# Mutating a nanobody against riboflavin synthase

The target is riboflavin synthase from a Planctomycetota bacterium: MFTGIVERTGVVETAVGTGGGLALRLGVMDGSSRVPWRDVELGESIGVNGACLTVVDFDNGEGSAAVSFDVVPESLEKTALGALRPGDSVNIERSLRAGDSFGGHYVTGHVDGTGEVVEMERQGDQVLFRISTLSGLIDQMLDKGSIAVDGVSLTIVQVNRAECWFSFAAIPHTLAWTTFGALSAGQAVNIETDAFGKWALHGLRLENDQPGGEGRQ

The starting nanobody, numbered sequentially rather than by an antibody scheme: QVQLQESGGGLEQPGGSLRLSCATSGVIDNTVFIGWYRQAPGKQRELVATFLAGGNTIYADFVEGRFTISRDNAKNTVYLQMNGLRPEDTAVYYCHALTVNRYTGDEYNYWGQGTQVTVSS

Co-folded model of the target and the binder:
Amino acid sequence: MFTGIVERTGVVETAVGTGGGLALRLGVMDGSSRVPWRDVELGESIGVNGACLTVVDFDNGEGSAAVSFDVVPESLEKTALGALRPGDSVNIERSLRAGDSFGGHYVTGHVDGTGEVVEMERQGDQVLFRISTLSGLIDQMLDKGSIAVDGVSLTIVQVNRAECWFSFAAIPHTLAWTTFGALSAGQAVNIETDAFGKWALHGLRLENDQPGGEGRQ
Amino acid sequence: QVQLQESGGGLEQPGGSLRLSCATSGVIDNTVFIGWYRQAPGKQRELVATFLAGGNTIYADFVEGRFTISRDNAKNTVYLQMNGLRPEDTAVYYCHALTVNRYTGDEYNYWGQGTQVTVSS
Repeated sequence: MFTGIVERTGVVETAVGTGGGLALRLGVMDGSSRVPWRDVELGESIGVNGACLTVVDFDNGEGSAAVSFDVVPESLEKTALGALRPGDSVNIERSLRAGDSFGGHYVTGHVDGTGEVVEMERQGDQVLFRISTLSGLIDQMLDKGSIAVDGVSLTIVQVNRAECWFSFAAIPHTLAWTTFGALSAGQAVNIETDAFGKWALHGLRLENDQPGGEGRQ
Repeated sequence: QVQLQESGGGLEQPGGSLRLSCATSGVIDNTVFIGWYRQAPGKQRELVATFLAGGNTIYADFVEGRFTISRDNAKNTVYLQMNGLRPEDTAVYYCHALTVNRYTGDEYNYWGQGTQVTVSS
């Protein structure tokens, strides 16, 4: 389980296709995190651009690690992980432990799909990002609702359902400590919609299926 | 901590060119933005161009491809090449940096003293 509070990045060391999957190795280093660095463990869950991946091999250093993951085909279909190349930066969040502070929002690490950066505009100390994506994901979003983009917990500024995009503002801390400071128009990002939005939409569909409800939804 | 010193302003004719320089000194930790703002008399200070932490750039719409931001990290200097100058580009141009402290998360804004750019009519 994750919070979407990302204070570390990693660098892709290798990304090699494996019969429909991907063998991914990252260099991960201590960042600005308030939590002291701890050694990586075999079988640990790590959020990589918001995708929950299991550590299958590692080499711990001093305040760092090289970490390997086997990405299954389903994860490649739902994420932009297949586009990663050596030298690319990724957002890293280690899973919550008992007693950790809970900031951000509930982030499962199960990416729902991808979006594309359409536009970036500086607004004061922030950068407003516009992300295009599929209507199915847009339907789960609300203005001022929570969303995870590449594993970063963000507040939605605006949803445009007709044009299928949403926007959010990245604050200076986010720009400094995540991949968002390097993000360009045209790049793909991973999207996880808020669990509350999914439950509300499910509840609405059940009401519409009752006798006497409006039909087609 | 961080000091910014602009140079390269002056008087120019419409269609002319100027190159602004911003020398940076001090400990620059985790720079989020570094670039240029301008302020014309009676107007609010506005973004011209900036680098983001990752090296990407953002330009204001009014730039219309006429200005180019660049930097030389070996010299700790950020440049603004201004071509196709117009009378409405007349303003004081400020170098700006926003940083985030690695350990505290505190944000710091740094401004230079400004350099005057005047484009005659």

All structures and effects on binding here come from a prediction model, so they are plausible estimates, not measurements.

1. Mutating nanobody valine 32 to alanine and asparagine 56 to glycine leaves predicted binding about the same. Ala32 still touches target Pro172 but no longer reaches Leu175 or Ala176. Gly56 trades hydrogen bonds with target Ala182, Leu183 and Ser184 for a backbone bond to Gly181. A loss and a gain may cancel here, and the starting design remains the template.

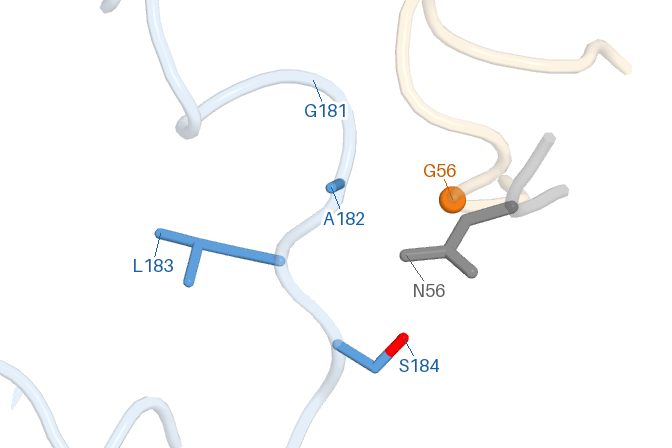
Asparagine 56 to glycine beside target Gly181 to Ser184, with the old side chain gray, the new one orange and target residues blue. Each close-up shows one of several predicted models, with close polar atoms joined by dashes; the text goes by what most predictions agree on, which may be fewer bonds.

2. Alanine 53 to serine with glutamate 107 to threonine is predicted to bind better. Ala53 only grazes the target, whereas Ser53 hydrogen-bonds to the backbone of target Leu175. Thr107 keeps the contact with target Pro172 and removes a negative charge near target Asp125. Either the new bond or the relieved repulsion could account for the gain, and both mutations enter the template.

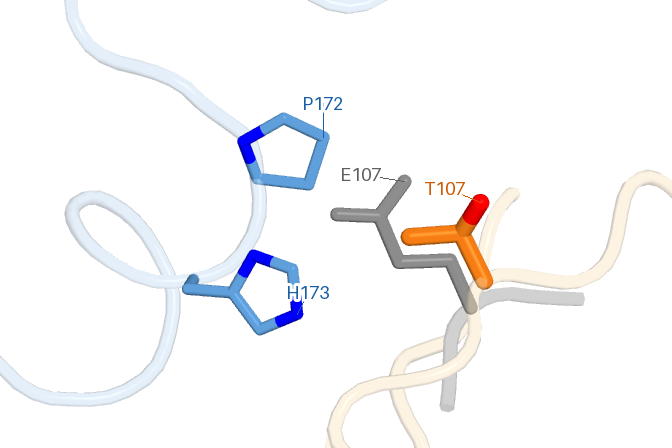
Glutamate 107 to threonine, with target Pro172 and His173.

3. Phenylalanine 33 to tryptophan with leucine 98 to isoleucine ranks far worse. The model cannot place this variant reliably, so there are no new contacts to read. In the template, Phe33 lies against target Arg122, Asp125, Val127 and Leu175, and a larger ring may not fit there.

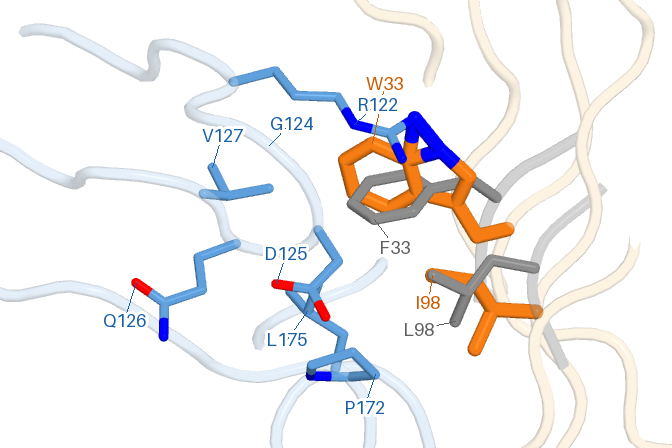
Phenylalanine 33 to tryptophan and leucine 98 to isoleucine, with target Arg122, Asp125, Val127, Pro172 and Leu175.

4. Leucine 52 to methionine with asparagine 56 to glycine is expected to help. Leu52 contacts only target Gly181, while the longer, flexible methionine also reaches the hydrophobic side chains of target Met120, Val127 and Phe129. Nanobody Gly55 and Gly56 now join Gly54 in backbone hydrogen bonds to target Gly181, suggesting that CDR2 settles closely against the surface. This variant becomes the template.

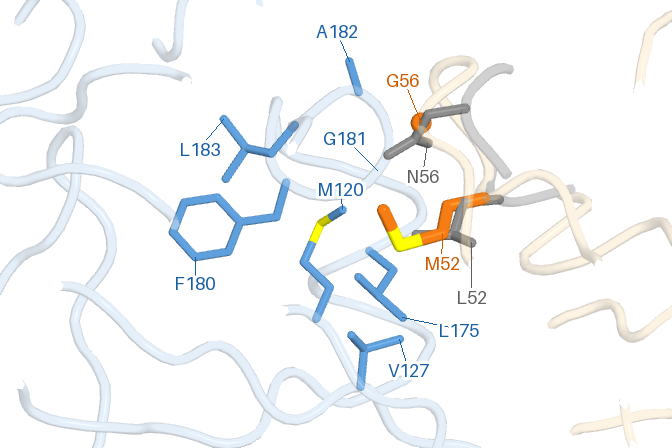
Leucine 52 to methionine and asparagine 56 to glycine, with target Met120, Val127 and Phe180 to Leu183.

5. Glycine 56 to asparagine, leucine 98 to glutamine and threonine 107 to glutamate together are predicted to bind much more weakly. Asn56 recovers its original hydrogen bonds and Gln98 makes one to target Arg122, but nanobody positions 55 and 56 lose their hold on target Gly181. Glu107 also puts a like charge beside target Asp125, to which the template's threonine hydrogen-bonds. The added polar contacts apparently fail to compensate.

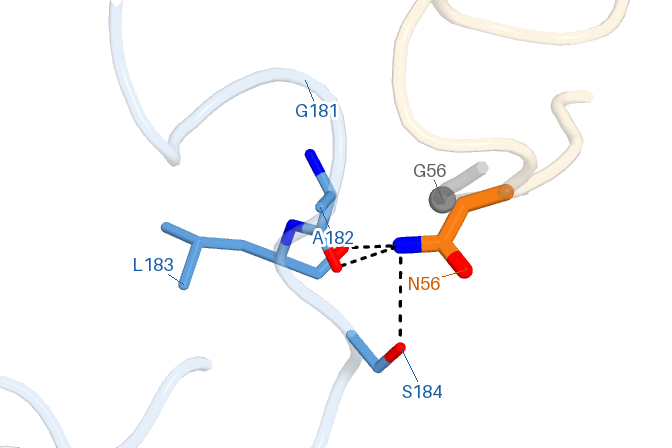
Glycine 56 to asparagine, with target Gly181 to Ser184.

6. Phenylalanine 33 to tyrosine with serine 53 to glutamine is expected to hurt badly. Tyr33 keeps the ring's contacts and adds a hydrogen bond to the backbone of target Asp125. Gln53, however, leaves target Leu175 for Ala176 and Ala182, and nanobody Gly54 and Gly55 lose their bonds to target Gly181. A displaced CDR2 is the likelier cause, though the tyrosine may contribute.

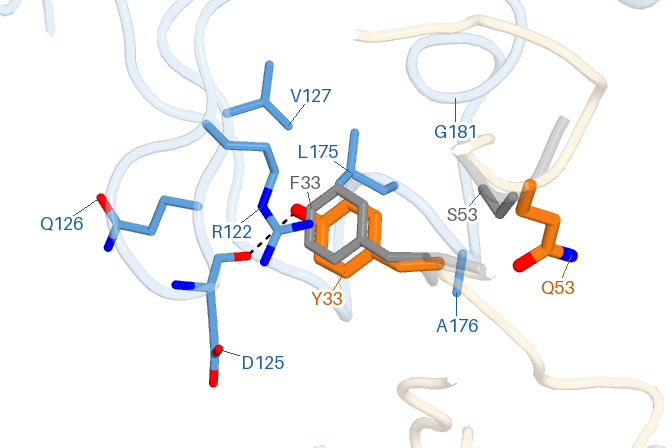
Phenylalanine 33 to tyrosine and serine 53 to glutamine, with target Arg122, Asp125, Val127, Leu175, Ala176 and Gly181.

7. With glycine 55 to alanine and glycine 56 to glutamine, the variant ranks far worse. Both positions give up their backbone bonds to target Gly181. Ala55 finds no lasting contact, while Gln56 lies along target Ala182 to Ser184. Glycine allows backbone angles and close approaches that other residues resist, and this loop may depend on that freedom.

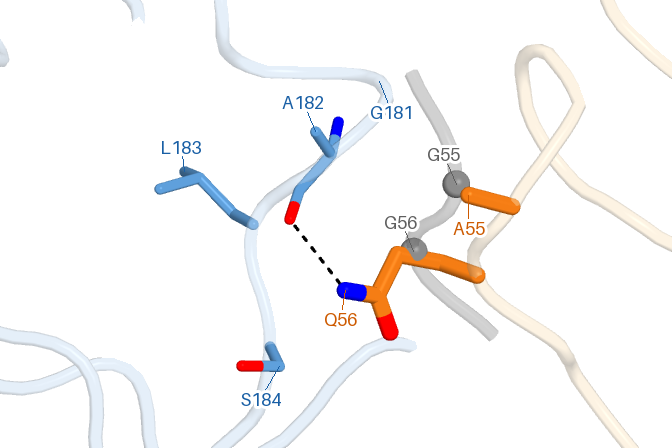
Glycine 55 to alanine and glycine 56 to glutamine, with target Gly181 to Ser184.

8. Serine 53 to arginine with leucine 98 to isoleucine is predicted to bind worse. Ile98 touches target Asp125 just as leucine does. Arg53 hydrogen-bonds to the backbone of target Ala176 instead of Leu175, and nanobody Gly55 loses its bond to target Gly181. As with glutamine, a long side chain at 53 seems to unseat the loop.

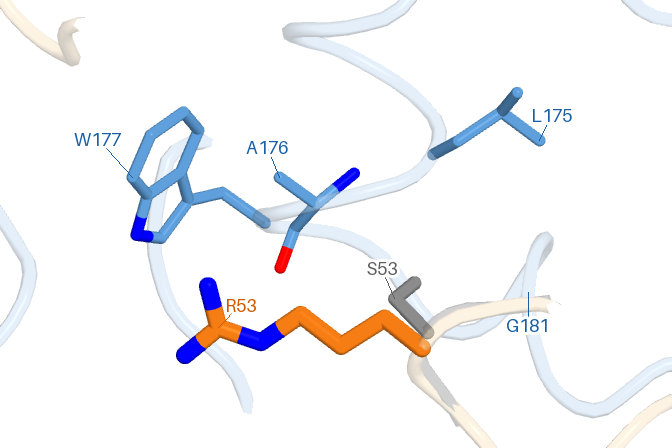
Serine 53 to arginine, with target Leu175, Ala176, Trp177 and Gly181.

9. Phenylalanine 33 to serine with leucine 98 to methionine is predicted to be very damaging. Ser33 hydrogen-bonds to target Arg122 but gives up the ring's packing, including that against target Val127 and Leu175. Nanobody Tyr37 also loses its hydrogen bond to that arginine. Met98 adds a contact with target Pro172, probably too little to replace an aromatic ring.

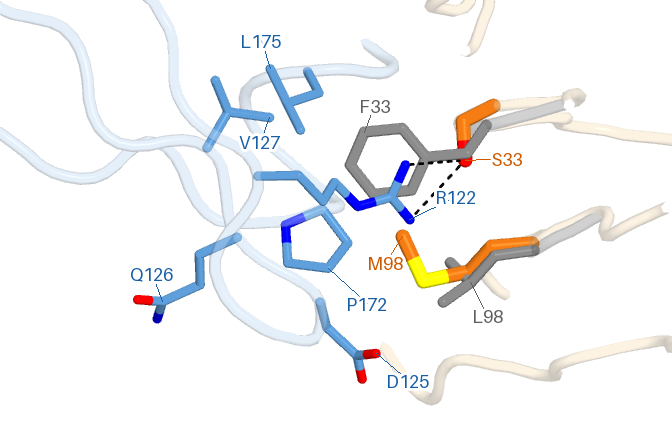
Phenylalanine 33 to serine and leucine 98 to methionine, with target Arg122, Asp125, Val127, Pro172 and Leu175.

10. Methionine 52 to threonine with serine 53 to glutamine ranks far worse, and the model gives no dependable complex. Threonine is presumably too short to reach target Val127 and Phe129 as methionine does, and glutamine may again disturb CDR2.

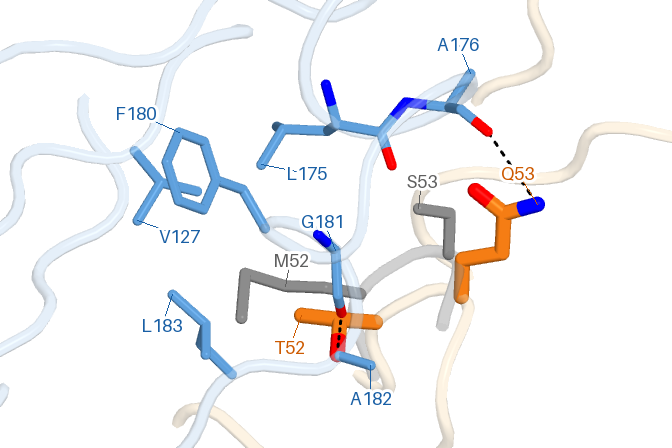
Methionine 52 to threonine and serine 53 to glutamine, with target Val127, Leu175, Ala176 and Phe180 to Leu183.

11. Glycine 56 to asparagine with asparagine 101 to glycine is expected to hurt. Position 101 goes from no stable contact to merely brushing target Trp177. Asn56 bonds to target Ala182, Leu183 and Ser184, but as in variant 5, nanobody Gly55 releases target Gly181 and nanobody Ile58 leaves target Met120. The repeated pattern points to the asparagine at 56.

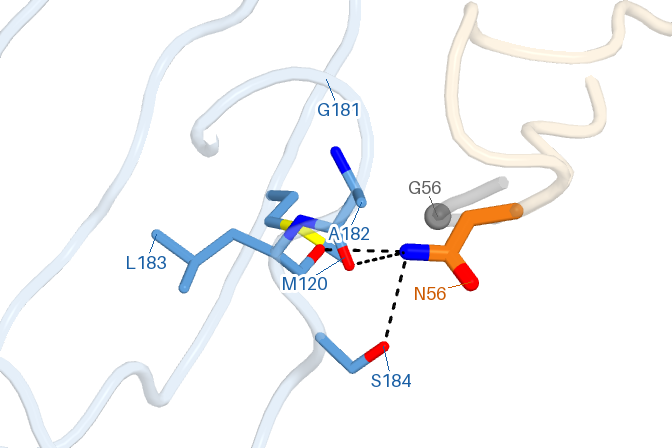
Glycine 56 to asparagine, with target Met120 and Gly181 to Ser184.

12. Phenylalanine 33 to leucine with glycine 56 to glutamate is predicted to bind more weakly. Leu33 retains target Arg122, Val127 and Leu175 but loses Asp125, so it seems only a partial substitute for the ring. Glu56 exchanges the bond to target Gly181 for contacts with Met120 and Ser184, and nanobody Met52 slips off target Val127. Either mutation could be responsible.

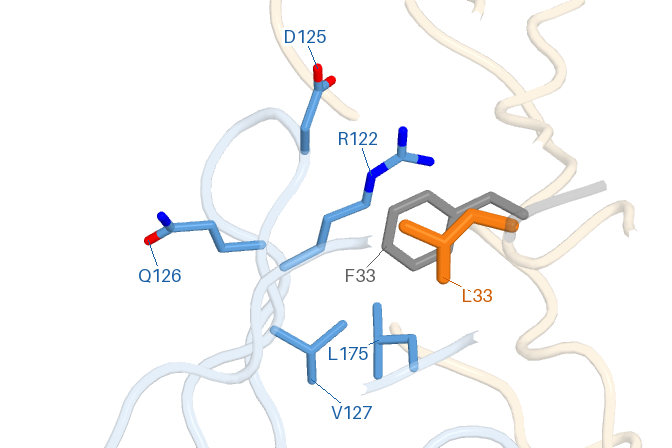
Phenylalanine 33 to leucine, with target Arg122, Asp125, Val127 and Leu175.

13. The combination of glycine 54 to leucine, leucine 98 to proline and valine 100 to serine ranks far worse. No trustworthy binding position emerges. Leucine could crowd the approach to target Gly181, proline could distort CDR3, and serine removes a hydrophobic partner for target Pro172, but these effects cannot be separated.

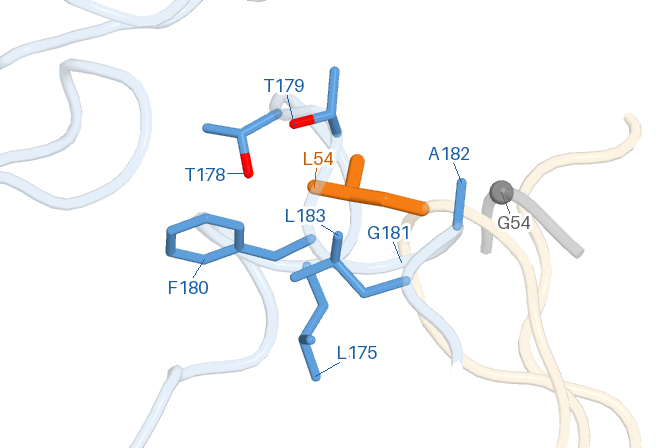
Glycine 54 to leucine, with the variant overlaid on the template's pose, beside target Leu175 and Thr178 to Leu183.

14. Phenylalanine 33 to histidine with glycine 54 to methionine is predicted to bind much worse. Met54 keeps the backbone bond to target Gly181 and adds contacts with target Thr9, Thr178 and Ala182. The smaller, more polar His33 retains only target Arg122, and nanobody Met52 loses target Val127. The lost hydrophobic packing looks like the main cost.

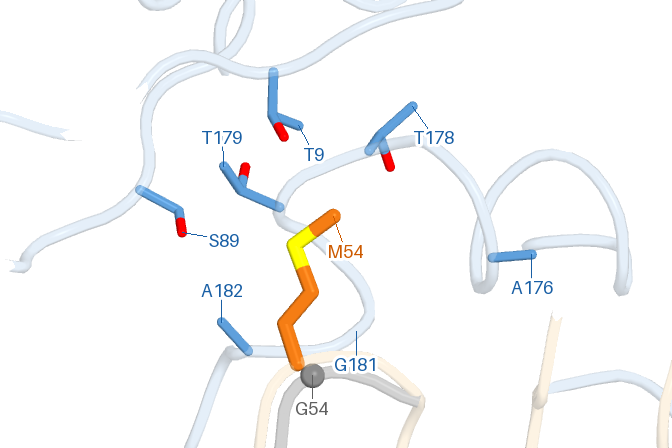
Glycine 54 to methionine, with target Thr9, Thr178, Gly181 and Ala182.

15. Glycine 56 to arginine with histidine 96 to phenylalanine ranks far worse. The model's placement is too uncertain for contacts to explain the result. His96 only skims target Arg122 in the template, while arginine at 56 fits the pattern of side chains there disrupting the glycine's bond to target Gly181.

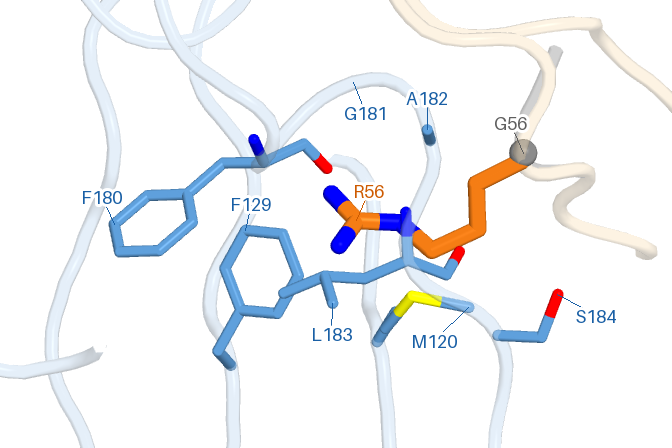
Glycine 56 to arginine, with the variant overlaid on the template's pose, beside target Met120, Phe129 and Phe180 to Ser184.

16. Isoleucine 28 to threonine, leucine 98 to valine and asparagine 109 to histidine together are predicted to be advantageous. Position 28 has no lasting target contact either way, and the shorter Val98 draws back to a light touch on target Arg122 and Asp125. His109 hydrogen-bonds to that aspartate, which Asn109 does not engage, and nanobody Thr107 now nestles against it too. A better fit around target Asp125 is the plausible gain, and all three mutations enter the template.

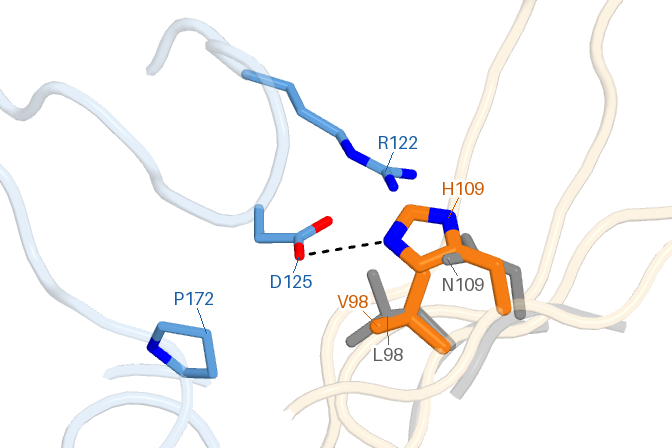
Leucine 98 to valine and asparagine 109 to histidine, with target Arg122, Asp125 and Pro172.

17. Asparagine 101 to tryptophan, arginine 102 to phenylalanine and threonine 107 to tyrosine are together expected to hurt severely. Trp101 finds no stable partner. Phe102 rests against target Arg34, His173 and Trp177, but loses the arginine's hydrogen bonds to His173 and to the backbone of target Glu7 and Ser32. Tyr107 still touches target Asp125 but no longer hydrogen-bonds to it. Aromatic bulk seems a poor exchange for these polar contacts.

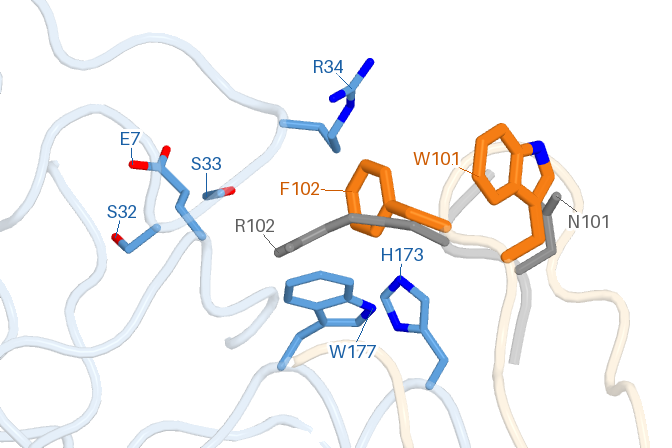
Asparagine 101 to tryptophan and arginine 102 to phenylalanine, with target Glu7, Ser32 to Arg34, His173 and Trp177.

The best design is variant 16, which ranks far better than the start and has a confidently modelled interface. It carries Thr28, Met52, Ser53, Gly56, Val98, Thr107 and His109: QVQLQESGGGLEQPGGSLRLSCATSGVTDNTVFIGWYRQAPGKQRELVATFMSGGGTIYADFVEGRFTISRDNAKNTVYLQMNGLRPEDTAVYYCHAVTVNRYTGDTYHYWGQGTQVTVSS

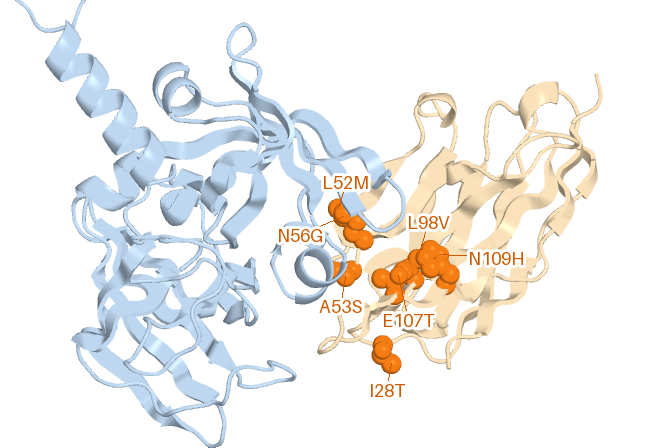
The final complex, with the target pale blue, the nanobody pale orange and the side chains that differ from the start as orange spheres.

Since the mutations always come in groups, preferences at single positions are inferences. The predictions favor hydrophobic cover over target Val127, Phe129 and Leu175, supplied by nanobody Phe33 and Met52 with help from Ile58. Nanobody Phe33, Tyr37 and Leu47 also gather around target Arg122, and Val32 and Val100 cover target Pro172. Every variant that replaces Phe33 ranks worse, whether the substitute is larger, smaller or more polar.

Beside target Leu175 and Gly181, the predictions favor a compact CDR2, with serine at 53 and glycines at 54 to 56 bonding to the target's backbone. Long side chains at 53 and replacements for these glycines are best avoided, even when they make contacts of their own.

In CDR3, the model prefers hydrogen-bond donors facing target Asp125, namely nanobody Thr107 and His109, with a modest valine at 98 and no negative charge at 107. It also favors keeping nanobody Arg102, which lies against target Trp177 and reaches backbone groups that an aromatic replacement leaves unbonded.